The starting design is a nanobody of 123 residues, directed at a nuclear transport factor 2 family protein from Actinomycetota. The target sequence may be just one domain of that protein. All structures and outcomes described here are computed predictions, and none comes from an assay.

Target sequence: MDDQALRALSDRLEIEAVLTRYAWAIDSKTFDGLDDVFAPDAFVDYTSAGGIKGDYPEVKAWLASVLPHFPAYQHFVTNKDIDVDGDTATSRSAFYNPMAQAADGGGVSLFFVGGEYHDKLTRTDKGWRITERIEKSVWTDGNVPAAPPA

Starting design: QVQLQESGGGLVQAGGSLRLTCALSERTSKFAQLGWFRQPPGKEREFVASLNTHKEETHYTDSVKGRFTISRDNAENTLYLQMNSLKTEDTAVYYCAAALFAWGFGEKYYDYWGQGTQVTVSS

Residues are numbered sequentially along each chain, not by an antibody scheme. The nanobody meets the target with all three of its binding loops. In CDR1, Ala32 rests on the target's Gly51. In CDR2, His54 and Lys55 lie against the target's Thr47, and His54 also reaches Ile52 and Lys53. CDR3 residues 100 to 103 spread across the target's loop around Gly50, the helix carrying Trp62 and Val66, and a patch formed by Phe70, Phe111 and Pro145. Further along CDR3, Tyr109 touches the target's Ala146.

## Design 1: K55D

Problem: What happens when the swap K55D turns a positive charge in CDR2 into a negative one?

Solution: Predicted binding is weaker than for the starting design. Lys55 lies against the target's Thr47, but with aspartate the complex cannot be modelled reliably. Aspartate is both shorter and opposite in charge, and either difference could matter.

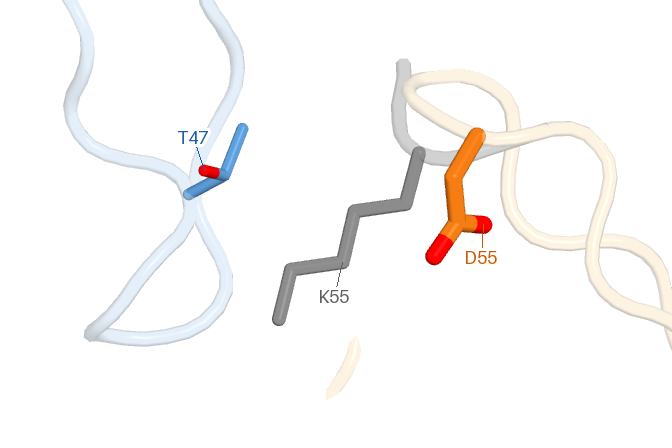
The K55D swap beside the target's Thr47, with the old side chain in gray, the new one in orange and the target's residues in blue. Only one of the repeated predictions is pictured each time, with dashes for its possible hydrogen bonds; the text goes by what most predictions agree on, which may be fewer bonds.

## Design 2: A102H

Problem: How does the starting design respond to A102H, which replaces a methyl group in CDR3 with an imidazole ring?

Solution: The calculation disfavors the swap. Ala102 sits against the target's Gly50, and their backbones share a hydrogen bond. The histidine variant finds no dependable placement. Such a bond brings two main chains close together, so there may be little room for a ring.

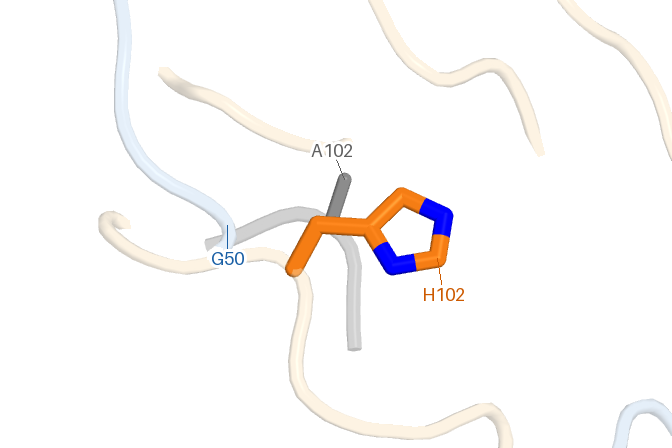
Close-up of A102H with the target's Gly50.

## Design 3: H54Y

Problem: What is the effect of H54Y, which exchanges one aromatic ring for another in CDR2?

Solution: The predicted effect is negative. His54 touches the target's Thr47, Ile52 and Lys53 and forms a hydrogen bond with the backbone of Lys53. With tyrosine, it is unclear how the nanobody would sit. Tyrosine can also form hydrogen bonds, but its hydroxyl lies farther out than histidine's ring nitrogens, which may be a poor match for this site.

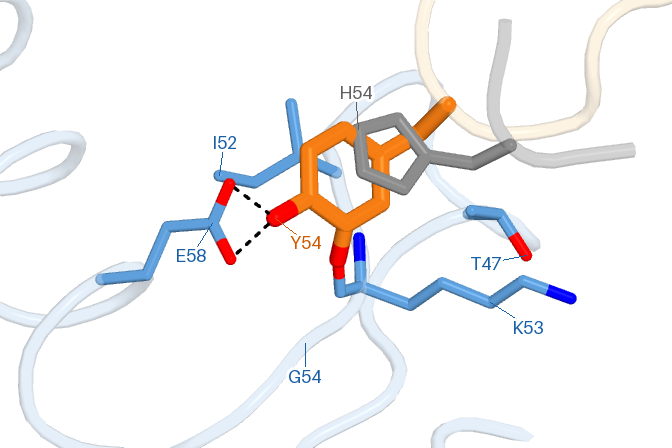
The H54Y swap among the target's Thr47, Ile52, Lys53, Gly54 and Glu58.

## Design 4: K55M

Problem: How does K55M fare, placing a long but uncharged side chain in CDR2?

Solution: Predicted binding is weaker. Methionine could in principle mimic the way lysine's hydrocarbon stem leans on the target's Thr47, yet no trustworthy arrangement emerges. Both replacements at position 55 remove the positive charge, so that charge may be useful, although the contact with Thr47 does not show why.

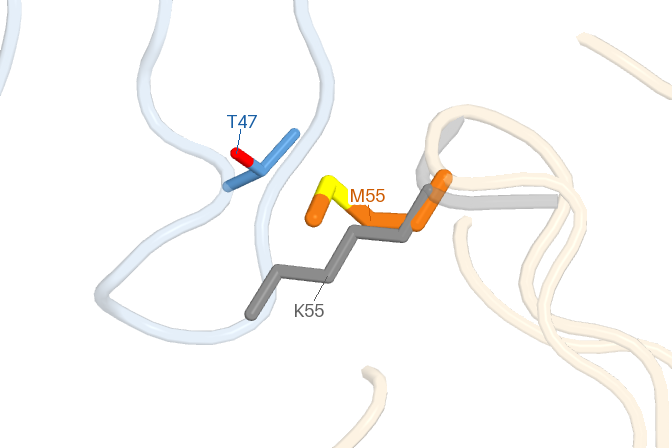
Close-up of K55M next to the target's Thr47.

## Design 5: D111I

Problem: What follows from D111I, which trades an acidic residue near the end of CDR3 for a branched hydrophobic one?

Solution: This design is disfavored by the calculation. The nanobody's Asp111 has no consistent contact with the target, yet the isoleucine variant cannot be placed with confidence. The contacts do not explain this. One possibility is that aspartate helps CDR3 hold its shape.

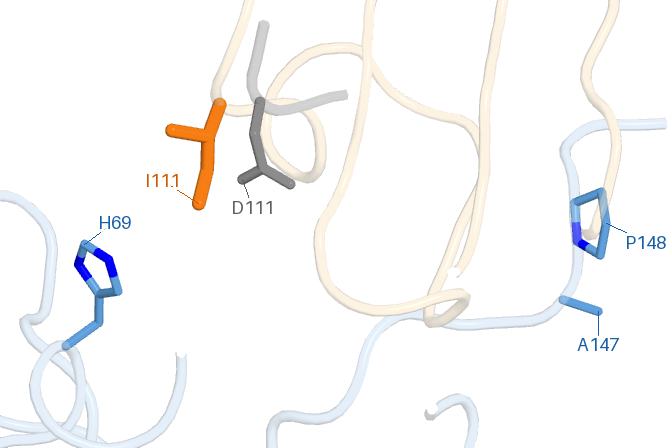
The D111I swap, shown with the target's His69, Ala147 and Pro148.

## Design 6: W103L

Problem: What does W103L do, replacing the largest aromatic side chain with a medium aliphatic one in CDR3?

Solution: Predicted binding is stronger, and this becomes the best design so far. Trp103 donates a hydrogen bond to the backbone of the target's Ala49 and lies against Phe70, Phe111 and Pro145. Leucine keeps the contacts with the phenylalanines but gives up the hydrogen bond and the close contact with Pro145. Meanwhile, the nanobody's Phe101 gains a contact with Ala49.

A smaller side chain may let the loop settle more comfortably while still offering a nonpolar surface to the target's rings. Losing a hydrogen bond need not be costly if the surrounding fit improves.

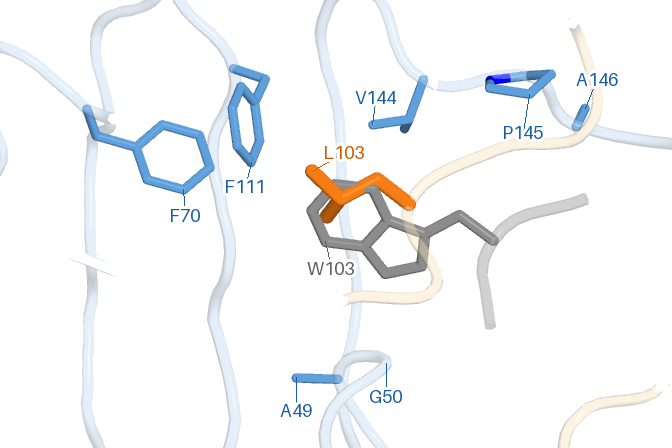
Close-up of W103L with the target's Ala49, Gly50, Phe70, Phe111, Val144, Pro145 and Ala146.

## Design 7: F101M

Problem: With W103L carried forward, what comes of F101M, which exchanges a rigid ring in CDR3 for a flexible chain?

Solution: The predicted effect is strongly positive, making this the best design so far. Before the swap, Phe101 touches the target's Ala49, Gly50, Gly51, Trp62 and Val66. Met101 keeps Gly50, Trp62 and Val66 and lets go of Ala49 and Gly51.

Methionine is hydrophobic but slimmer than phenylalanine, and its sulfur generally interacts well with aromatic rings such as tryptophan's. It plausibly fits between the target's loop and helix with less strain. The quality of a fit can count for more than the number of neighbors.

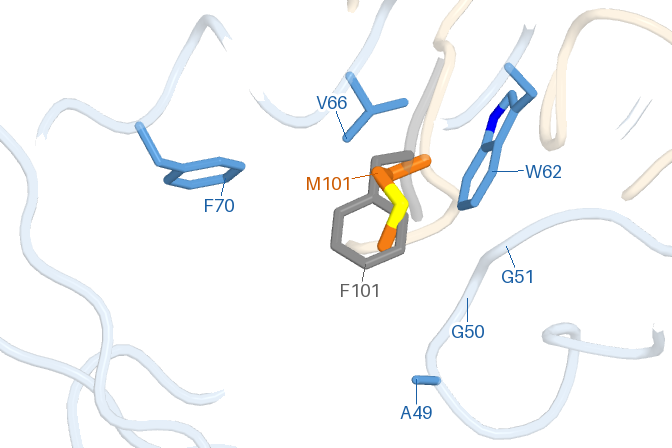
The F101M swap among the target's Ala49, Gly50, Gly51, Trp62, Val66 and Phe70.

## Design 8: H54P

Problem: The best design so far carries W103L and F101M. How does it respond to H54P in CDR2?

Solution: Binding is predicted to weaken. Proline still touches the target's Thr47 and Lys53, but it loses histidine's contact with Ile52 and the hydrogen bond to the Lys53 backbone. Proline has no hydrogen bond donor and also restricts its own backbone. Taken with the tyrosine result, this suggests that the site depends on histidine's particular shape and polar atoms.

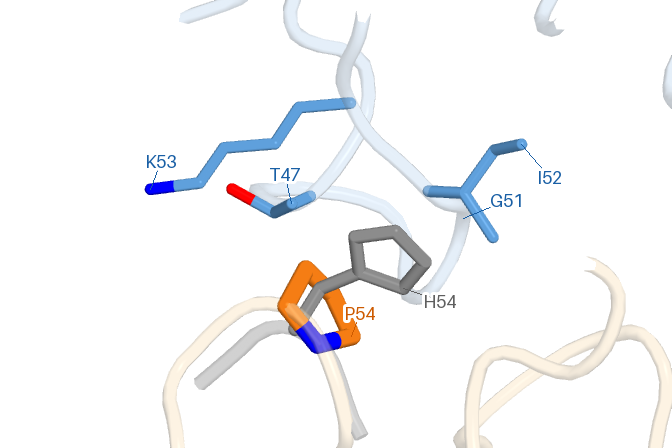
Close-up of H54P with the target's Thr47, Gly51, Ile52 and Lys53.

## Design 9: A102K

Problem: What happens when A102K adds a long, positively charged side chain to CDR3?

Solution: The calculation strongly disfavors it. Ala102 holds its backbone hydrogen bond and close contact with the target's Gly50, whereas the lysine variant yields no credible model of the complex. Lysine is flexible, but it is still much larger than alanine, so crowding is again a likely cause.

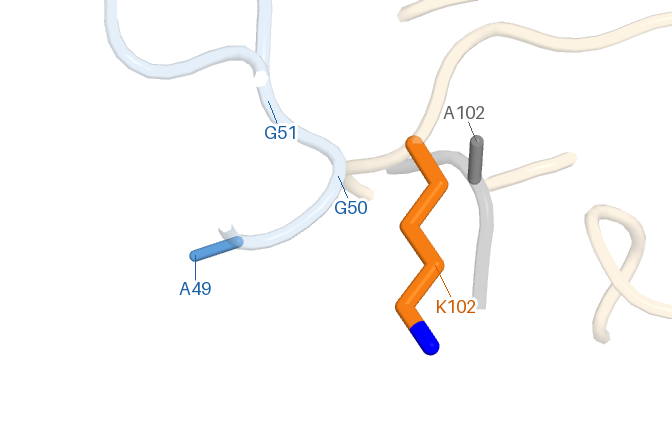
The A102K swap beside the target's Ala49, Gly50 and Gly51.

## Design 10: L100F

Problem: What is the result of L100F, which puts an aromatic ring in place of an aliphatic side chain in CDR3?

Solution: Predicted binding is much weaker. The backbone of Leu100 forms a hydrogen bond with the target's Trp62, and the residue rests on Ser65 and Val66 in the same helix. Phenylalanine keeps all of this and also presses against Trp62, so the contacts alone do not account for the drop. The rigid ring may disturb the way the neighboring CDR3 residues sit.

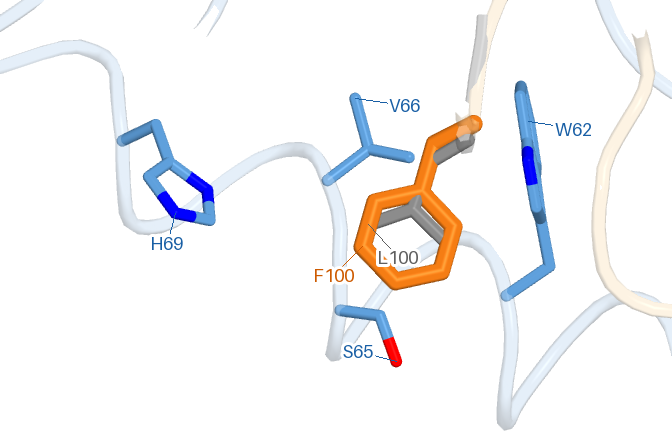
Close-up of L100F with the target's Trp62, Ser65, Val66 and His69.

## Design 11: L103M

Problem: How does L103M, an exchange between similarly sized hydrophobic residues in CDR3, affect the design?

Solution: Predicted binding is essentially unchanged, and leucine stays. In the best design so far, which includes Met101, Leu103 only grazes the target's Ala49, Pro145 and Ala146. Methionine likewise just brushes Ala49 and Pro145. With so little contact, the site probably has little means of telling the two apart.

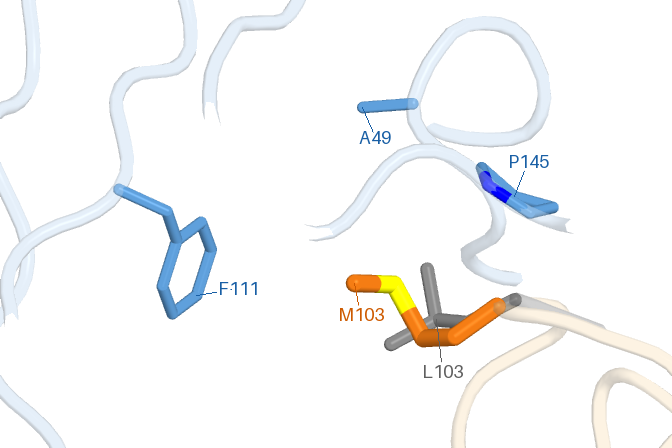
The L103M swap near the target's Ala49, Phe111 and Pro145.

## Design 12: A102V

Problem: What does A102V do, adding two methyl groups to this CDR3 side chain?

Solution: The predicted effect is strongly negative. Valine preserves both the backbone hydrogen bond and the contact with the target's Gly50, but the nanobody's neighboring Met101 loses its own contact with Gly50. Valine branches right beside the backbone, and that bulk may nudge the loop out of position. A swap can keep its own contacts and still cost those of a neighbor.

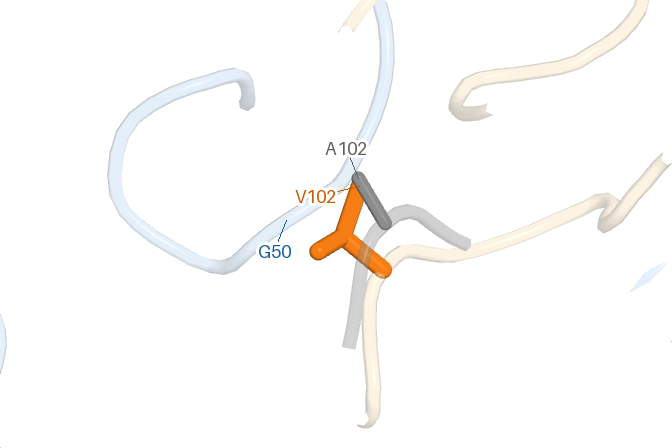
Close-up of A102V against the target's Gly50.

## Design 13: S29N

Problem: What comes of S29N, which replaces one small polar residue with a somewhat larger one in CDR1?

Solution: The calculation has no clear preference, so serine is kept. Ser29 makes only glancing contact with the target's Ile52 and Glu58, and asparagine merely skims Ile52. The position appears to lie at the rim of the interface, where either side chain can remain exposed to water.

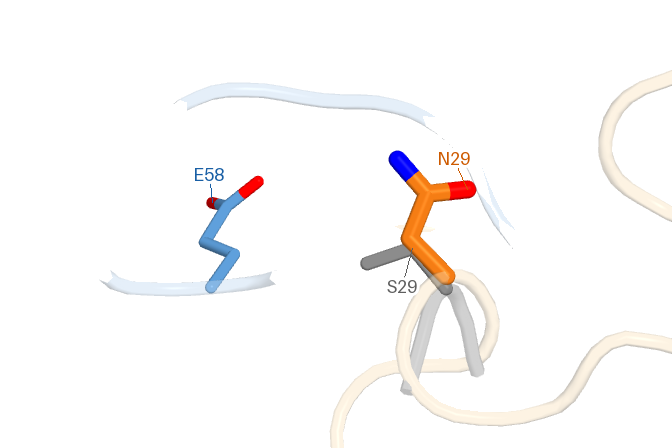
The S29N swap, shown with the target's Glu58.

## Design 14: H54R

Problem: How does the design fare with H54R, which brings a long, positively charged side chain into CDR2?

Solution: Predicted binding is far weaker. Histidine nestles against the target's Thr47, Ile52 and Lys53 and bonds to the Lys53 backbone, while the arginine variant has no reliable position on the target. Arginine is rich in hydrogen bond donors, but they sit at the end of a long chain. Like tyrosine and proline, it probably cannot reproduce histidine's compact polar fit.

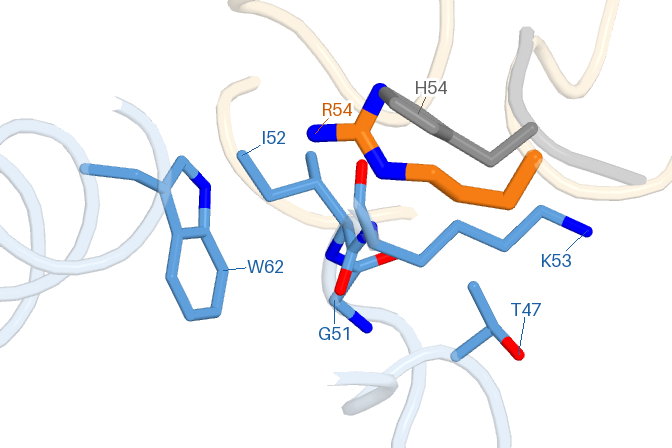
The H54R variant laid onto the earlier design's pose, with the target's Thr47, Gly51, Ile52, Lys53 and Trp62.

## Design 15: A102L

Problem: What is the effect of A102L, whose hydrophobic side chain branches one carbon farther from the CDR3 backbone than valine's?

Solution: This swap is heavily disfavored by the calculation. Alanine's close, hydrogen-bonded approach to the target's Gly50 gives way to a complex too uncertain to interpret. Histidine, lysine, valine and leucine differ widely in chemistry, but all are larger than alanine and all fare worse. Size is the simplest explanation.

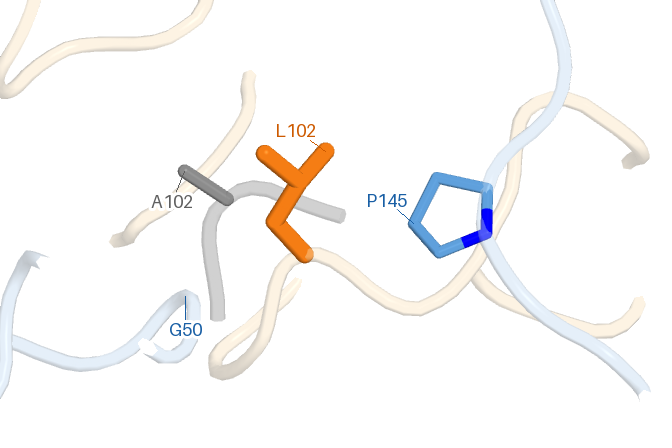
Close-up of A102L with the target's Gly50 and Pro145.

## The final design

The best design overall is design 7, which carries W103L and F101M. Its predicted binding is much stronger than that of the starting design, although confidence in the modelled interface is only moderate.

Final sequence: QVQLQESGGGLVQAGGSLRLTCALSERTSKFAQLGWFRQPPGKEREFVASLNTHKEETHYTDSVKGRFTISRDNAENTLYLQMNSLKTEDTAVYYCAAALMALGFGEKYYDYWGQGTQVTVSS

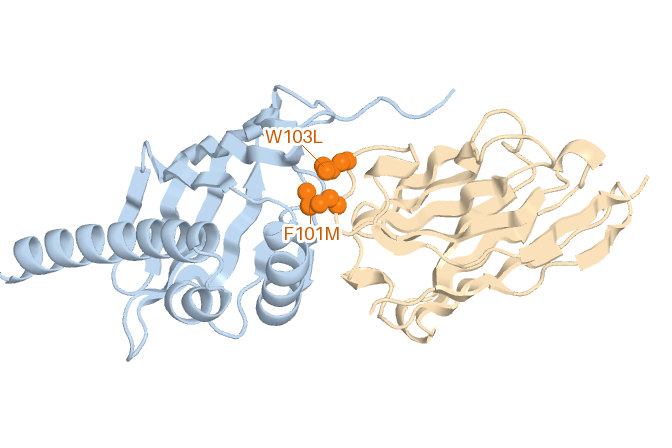
The whole final complex, with the target in pale blue, the nanobody in pale orange and the side chains that differ from the start as orange spheres.

## What this target wants from a binder

The modelled interface centers on the target's stretch from Thr47 to Lys53 and the helix bearing Trp62, Ser65 and Val66. In CDR3, the predictions favor leucine over phenylalanine at position 100, flexible methionine at 101, and a small alanine at 102, whose backbone bonds to the target's Gly50. At 103 they favor a medium hydrophobic side chain, with leucine ahead of tryptophan and methionine about equal to leucine. In CDR2, they favor histidine at 54, bonded to the target's Lys53 backbone, and lysine at 55 beside Thr47.

The final model also places the nanobody's Ala32 on the target's Gly51, and its Phe47, His59, Asp62 and Phe105 along the target's tail from Ala147 to Ala150. No swap tests these positions, so their importance is unknown.

The predictions argue against enlarging position 102, against bulky aromatic rings at 100, 101 and 103, and against replacing His54, Lys55 or Asp111 with the residues tried here. Overall, they favor compact or flexible side chains in CDR3 that let the binder's backbone come close to the target.